# Nanobody substitutions against a bacterial ribonuclease P protein

The site posed a problem of mixed chemistry: its helices and adjoining loop set charged side chains beside hydrophobic ones, and a binder had to accommodate both. The target was the protein component of bacterial ribonuclease P, and the binder was a 122-residue nanobody. All structures and binding outcomes here came from prediction, not measurement.

Target sequence: MKRELRLKSSKDFKRVRQDGEIYSHPLVVLFAIQNQLEFTRIGVAAGKTIGNAVTRNKIKRRLRAILTDIHKSLKPGWDILVIARKPSRDASFEGLKEAISGQVLRAGLLANNK

Starting nanobody: QVQLVESGGGLVQAGGSLRLSCAASGSTSKILARGWYRQAPGKQRELVAVIFSSGSKLYADSVEGRSTISSDNAKNTVYLQLSSLKPEDTAVYYCNAISSLSLSSPGAYSYWGQGTQVTVSS

The predicted pose of the binder on its target:
């Protein structure tokens, strides 16, 4: 995923968490808020309570892979942050994909073809 | 590519039940999820229920405990059973199909039916 398509700054993460709409699932929480750009940015996070750095990085890699795969299908102009919850540590890749896809659907973030 | 046709809408008394059907035709091999949305007059379209190709299901809070989504893959048909209907359930109900989330298909992501009216009288 190109650098401009990622949420990177702690300021952006904080803004999305504080002001965004929240969509919860046992495996993940998705935050979404409109931005003023022509494209959607995506960020991922895993808190220290989930495990050590190796565990957190593995989970974040899985979340990024899923979100990179769906990015072309998302509405433009959104900042999206997906935060792993502890049960995601033991989830299958397909389980994480369904969890994230479900929150994207609830949030109305898929691009419409009509 | 994919055409969706809803049926089963109509007028029903409060407290009643209704079963909506959504038949799909065309190229359905890459469908990740199928579901139902609804739009009441003056409101935005909202999710009602979704069934994933895995069999996993997702329900909106407004219909949880009052709805069941199911599929018949041999008939390419998804059903939404609504019970304990309320006047606030009055809306046009739309069937939806979401194509597989993959790197190769950025353009044609979701498909919609024309909708079926559900009217719940007091």

Numbering runs sequentially along each chain rather than following an antibody scheme. All substitutions were in the binder, and each round was built on and compared with the running best.

## Round 1

The starting design had no reliable pose, so no contacts could be assigned to CDR3 residues Leu103 and Ser110. Under p.Leu103Arg/p.Ser110Asp, predicted affinity went down. The variant also lacked a reliable pose, leaving the decline unexplained.

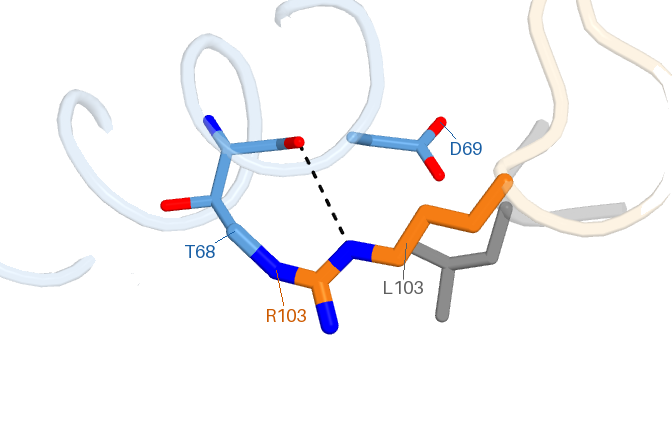
The p.Leu103Arg site with target Thr68 and Asp69; close-ups show old side chains in gray, new ones in orange and target residues in blue. Dashes in these pictures mark polar contacts in a single prediction; the text goes by what most predictions agree on, which may be fewer bonds.

## Round 2

The substitution p.Leu32Phe replaced a CDR1 leucine whose contacts were likewise unknown. Predicted affinity improved, and the variant became the running best. A credible pose emerged, with Phe32 against target Lys97, Glu98 and Ser101. Its flat ring probably suited the aliphatic stems of the lysine and glutamate.

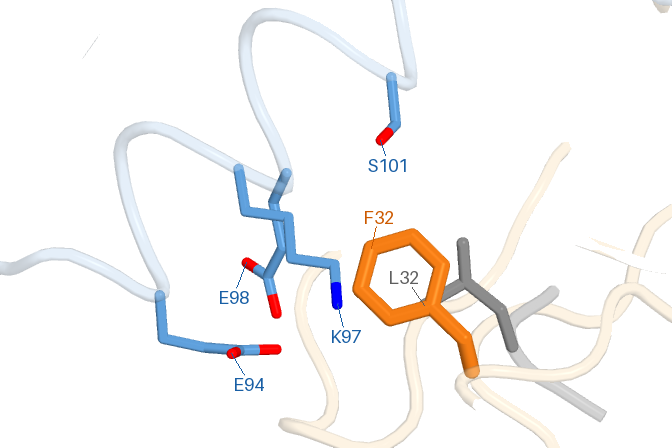
The p.Leu32Phe site with target Glu94, Lys97, Glu98 and Ser101.

## Round 3

In CDR2, Ser54 hydrogen-bonded to target Glu98, and Leu58 lay against target Gly102 and Arg106. After p.Ser54Tyr/p.Leu58Glu, computed affinity was much lower. No dependable pose remained. Tyrosine may have been too long for the serine's bond, or glutamate too polar for the leucine's place.

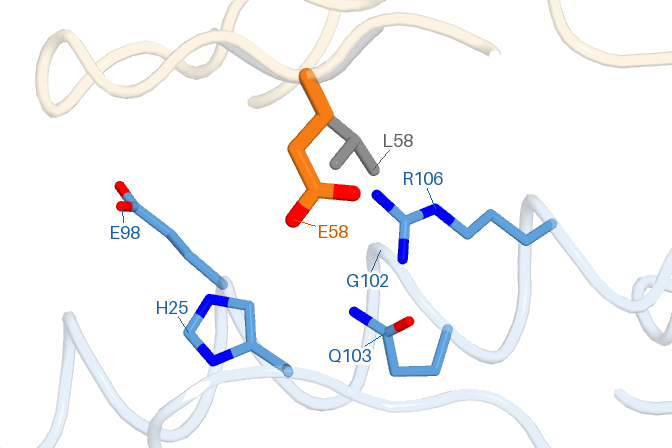
The p.Leu58Glu variant overlaid on the earlier pose, with target Glu98, Gly102 and Arg106.

## Round 4

The pair p.Ala33Leu/p.Ser102Gly altered a CDR1 alanine without a stable contact and a CDR3 serine that grazed target Asp69. The variant's modelled grip was tighter than before, and both substitutions were carried forward.

Leu33 brushed target Leu105, while Gly102 made no lasting contact. The backbone of binder Leu103 gained a hydrogen bond to target Ser73, although binder Ile98 and Ser110 lost their packing on target Leu105 and Asn112, respectively. Glycine may have let CDR3 resettle, but neither substitution was tested alone.

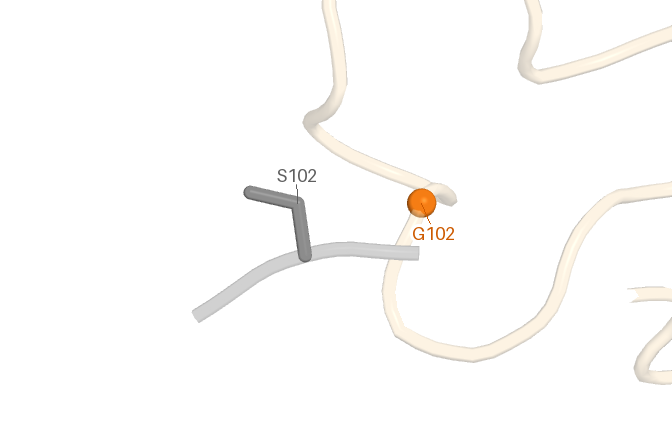
The p.Ser102Gly site, with the old binder overlaid on the new pose and no target residue near enough to draw.

## Round 5

Binder Leu33 lightly touched target Leu105, and Ser104 in CDR3 skimmed target Asp69, Lys72 and Ser73. Under p.Leu33Arg/p.Ser104Tyr, predicted affinity fell sharply. The pose became uncertain, possibly from a charge beside the target leucine or from crowding by the tyrosine.

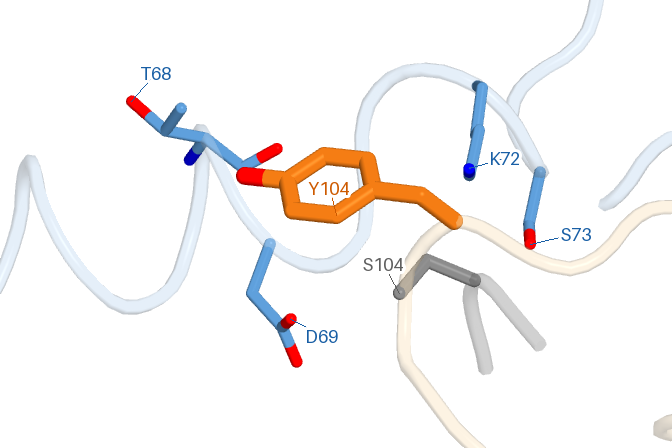
The p.Ser104Tyr variant overlaid on the earlier pose, with target Asp69, Lys72 and Ser73.

## Round 6

The substitution p.Ser54Thr added a methyl group to the CDR2 residue bonded to target Glu98. Expected affinity worsened. Thr54 kept that hydrogen bond, the binder's Gly102 backbone gained one to target Ser73, and binder Pro106 packed against target Lys72. These contacts did not explain the decline.

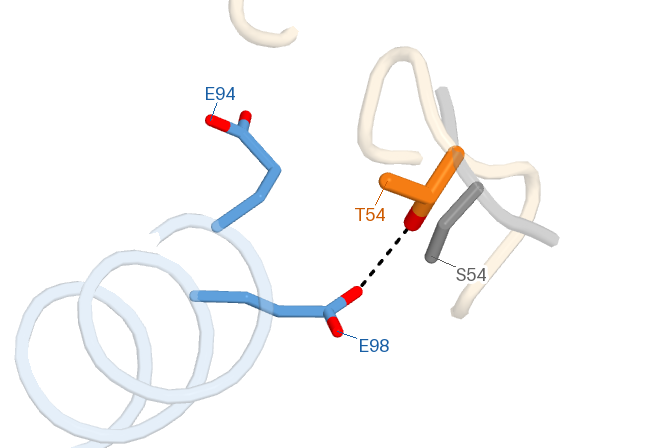
The p.Ser54Thr site with target Glu94 and Glu98.

## Round 7

Binder Phe32 rested on target Lys97, Glu98 and Ser101, while Ile98 in CDR3 just reached target Leu110. After p.Phe32Lys/p.Ile98Val, predicted affinity was far lower. The complex could no longer be placed reliably. Loss of the ring was a plausible cause, consistent with round 2, though the shorter valine may have contributed.

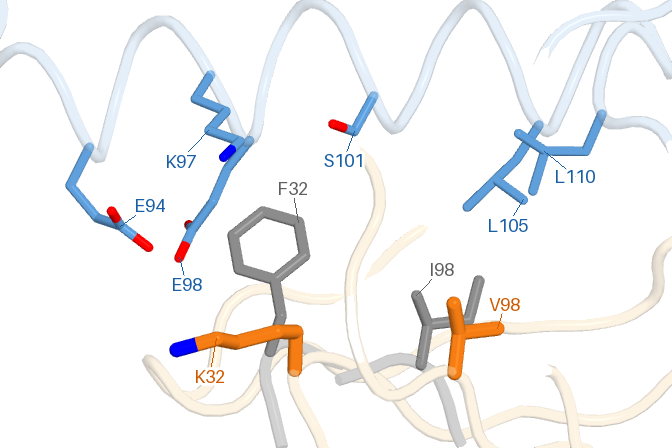
The p.Phe32Lys/p.Ile98Val sites with target Lys97, Glu98, Ser101 and Leu110.

## Round 8

The substitution p.Ile98Trp enlarged the residue that grazed target Leu110. The variant's computed grip was about as tight as before, and the running best was retained.

In a shifted pose, Trp98 packed against target Ile70, Ser73, Ser101, Val104, Leu105 and Leu110. Binder Tyr37 and Val50 gained packing on target Leu110 and Leu105, respectively, and binder Ser100 bonded to target Lys97. However, binder Phe32 lost target Glu98 and Ser101, and binder Leu103 lost target Ile70. Gains and losses apparently cancelled.

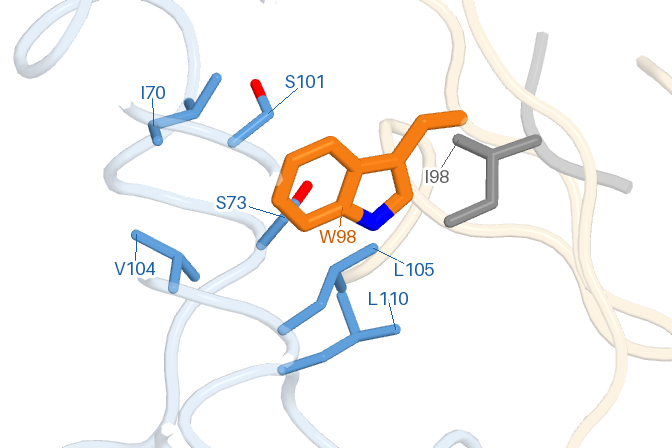
The p.Ile98Trp site with target Ile70, Val104, Leu105 and Leu110.

## Round 9

Phe52 in CDR2 lay against target Glu98. Under p.Phe52Arg, predicted affinity dropped steeply. No reliable pose survived, although arginine could in principle pair with glutamate. The position seemed to depend on ring packing more than on complementary charge.

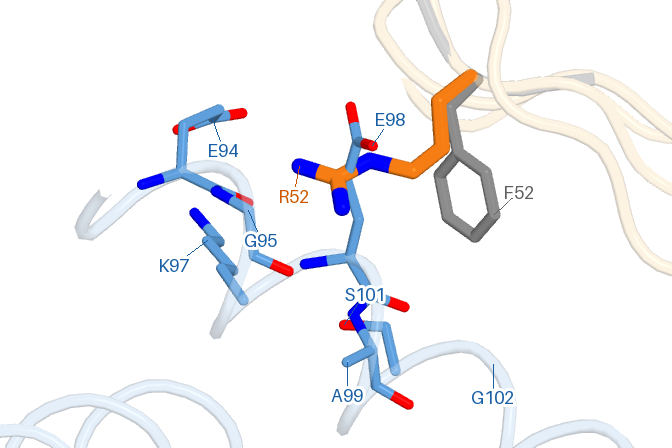
The p.Phe52Arg variant overlaid on the earlier pose, with target Lys97, Glu98 and Ser101.

## Round 10

The pair p.Phe52Tyr/p.Leu58Arg changed the CDR2 residues covering target Glu98, Gly102 and Arg106. Modelled affinity worsened greatly. The pose was again unresolved. The added hydroxyl may have lacked room, or Arg58 may have been repelled by target Arg106.

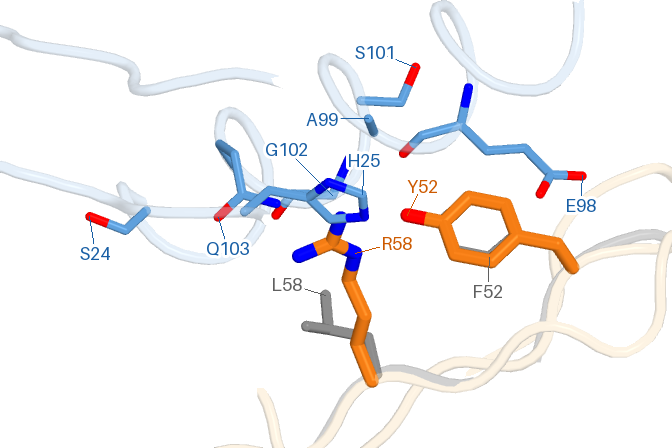
The p.Phe52Tyr/p.Leu58Arg variant overlaid on the earlier pose, with target His25, Glu98 and Gly102.

## Round 11

Binder Phe52 contacted target Glu98, while binder Leu103 packed on target Ile70 and bonded through its backbone to target Ser73. After p.Phe52Leu/p.Leu103Trp, expected affinity was much lower. No trustworthy pose was found. Leucine may have replaced the flat ring poorly, or tryptophan may have overfilled its site.

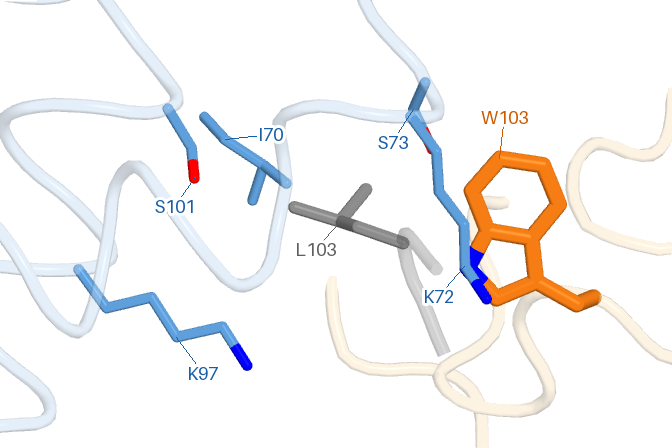
The p.Leu103Trp variant overlaid on the earlier pose, with target Ile70, Lys72 and Ser73.

## Round 12

The pair p.Leu58Arg/p.Leu103Phe replaced one leucine against target Gly102 and Arg106 and another against target Ile70. The variant's predicted grip was far looser than before, and its pose was uncertain. Arg58, shared with round 10, was a suspect, but so was added bulk at position 103, shared with round 11.

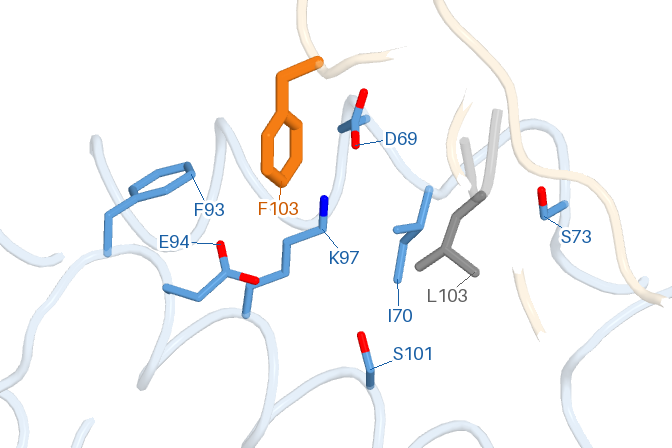
The p.Leu103Phe variant overlaid on the earlier pose, with target Asp69, Ile70 and Ser73.

## Round 13

Neither Tyr109 nor Ser110 in CDR3 held a stable contact. Under p.Tyr109Glu/p.Ser110Leu, predicted affinity went up, and this variant became the running best.

The pose shifted, with binder Leu110 packing on target Ser73, Leu110 and Ala111, and Glu109 grazing target Ser73. Framework Arg45 gained a hydrogen bond to target Asn113, while binder Val50 and Ile98 packed on target Leu105 and Leu110, respectively. Binder Phe32 left target Ser101, and binder Leu103 lost its hold on target Ile70 and Ser73. New hydrophobic burial plausibly outweighed these losses, though the substitutions were not separated.

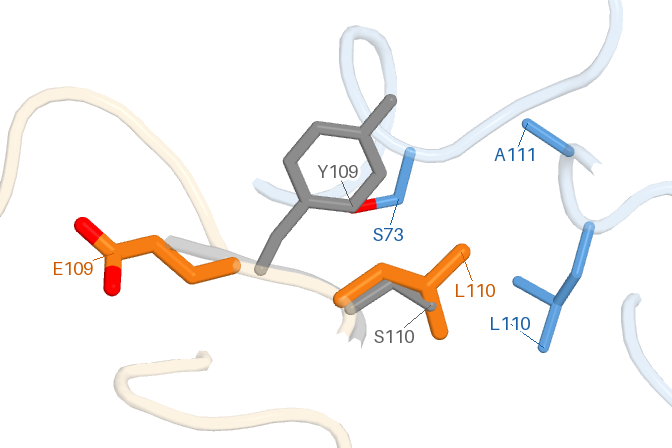
The p.Tyr109Glu/p.Ser110Leu sites, with the old binder overlaid on the new pose, beside target Ser73, Leu110 and Ala111.

## Round 14

The pair p.Phe32Leu/p.Leu110Ser restored two starting residues, removing the ring on target Lys97 and Glu98 and the leucine on target Ser73, Leu110 and Ala111. Computed affinity worsened greatly.

In a shifted pose, Leu32 only brushed target Ser101, and Ser110 only brushed target Asn113. Binder Arg45 lost its bond to target Asn113, binder Ile98 left target Leu110, and the backbone bond between binder Ala108 and target Asp69 disappeared. The smaller side chains probably anchored the binder less well.

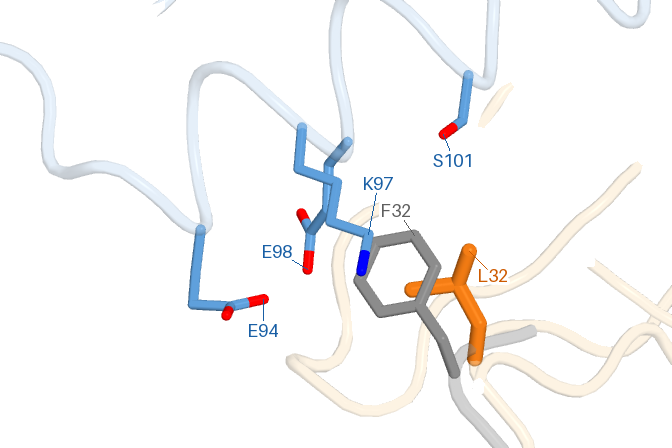
The p.Phe32Leu site with target Lys97, Glu98 and Ser101.

## Round 15

In CDR3, Leu101 packed on target Asp69 and Lys97 and bonded to the latter through its backbone, while Pro106 grazed target Asp69. After p.Leu101Phe/p.Pro106Asp, predicted affinity was higher, and both substitutions joined the running best.

Phe101 kept the leucine's contacts and also reached target Ile66 and Ile70, a hydrophobic surface suited to a larger ring. Asp106 formed a backbone hydrogen bond to target Lys72. Either change could have supplied the gain.

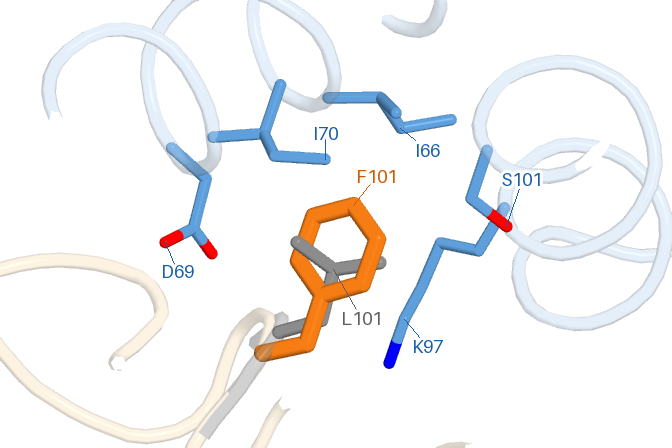
The p.Leu101Phe site with target Ile66, Asp69, Ile70 and Lys97.

## Round 16

Binder Gly107 lightly touched target Asp69 and Lys72, and binder Leu110 covered target Ser73, Leu110 and Ala111. The p.Gly107Glu/p.Leu110Tyr variant's modelled grip was much looser than before.

The pose shifted, leaving Glu107 without a stable partner and Tyr110 against target Leu110 and Lys114. Binder Phe32 regained target Ser101, but binder Arg45, Ile98 and Phe101 lost target Asn113, Leu110 and Ile66, respectively. Added bulk, or an acid near target Asp69, may have displaced the loop.

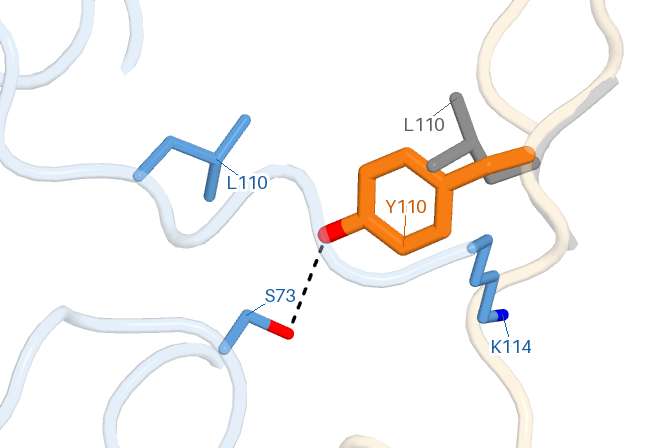
The p.Leu110Tyr site, with the old binder overlaid on the new pose, beside target Ser73, Leu110 and Lys114.

## Round 17

The substitution p.Phe52Arg was applied to the current running best, in which Phe52 still lay against target Glu98. Under this change, predicted affinity went far down. As in round 9, no reliable pose remained, suggesting that the remodelled CDR3 could not compensate for the missing ring.

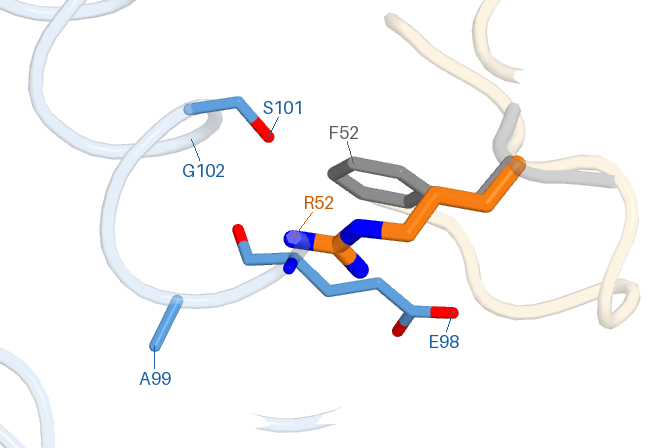
The p.Phe52Arg variant overlaid on the earlier pose, with target Glu98, Ser101 and Gly102.

## Final design and preferences of the target

The round 15 design was the best overall, with a confidently modelled interface and far better predicted binding than the start. It carried p.Leu32Phe/p.Ala33Leu/p.Leu101Phe/p.Ser102Gly/p.Pro106Asp/p.Tyr109Glu/p.Ser110Leu.

Final nanobody: QVQLVESGGGLVQAGGSLRLSCAASGSTSKIFLRGWYRQAPGKQRELVAVIFSSGSKLYADSVEGRSTISSDNAKNTVYLQLSSLKPEDTAVYYCNAISSFGLSSDGAELYWGQGTQVTVSS

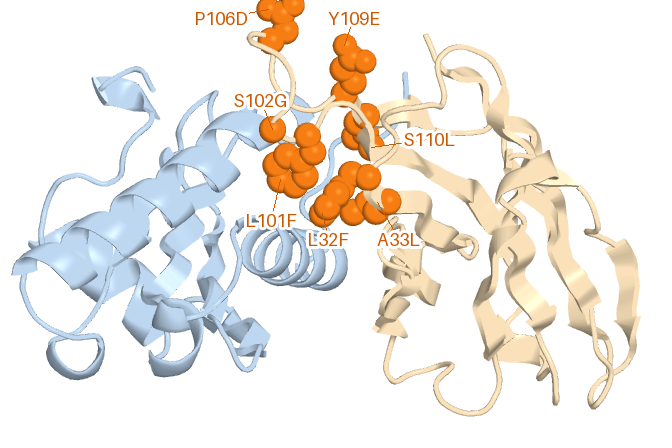
The final complex, with the target in pale blue, the binder in pale orange and side chains that differ from the start as orange spheres.

The predictions favored phenylalanine at binder positions 32 and 52, against target Lys97 and Glu98, the best-isolated evidence in the series. Binder Ser54 and Ser56 supplied small hydroxyl groups for target Glu98. Paired substitutions also supported Phe101 against target Ile66 and Ile70, and leucine at binder positions 58 and 110, facing target Gly102 and Arg106 and target Leu110 and Ala111, respectively.

Binder Tyr37, Leu47 and Val50 covered target Leu105, and binder Ile98 met target Leu110. The backbone of binder Gly102, Asp106 and Ala108 bonded along target Asp69, Lys72 and Ser73, while framework Arg45 and Trp112 held the target loop from Ala111 to Asn113.

The predictions disfavored arginine at binder position 52 and even modest enlargement of Ser54. Charge at positions 32, 33 or 58, aromatic residues at 103 or 104, and serine or tyrosine at 110 also fared poorly, though only in combinations. Overall, the models favored well-fitted nonpolar side chains, even against charged target residues, and extra bulk brought no benefit when it displaced existing contacts.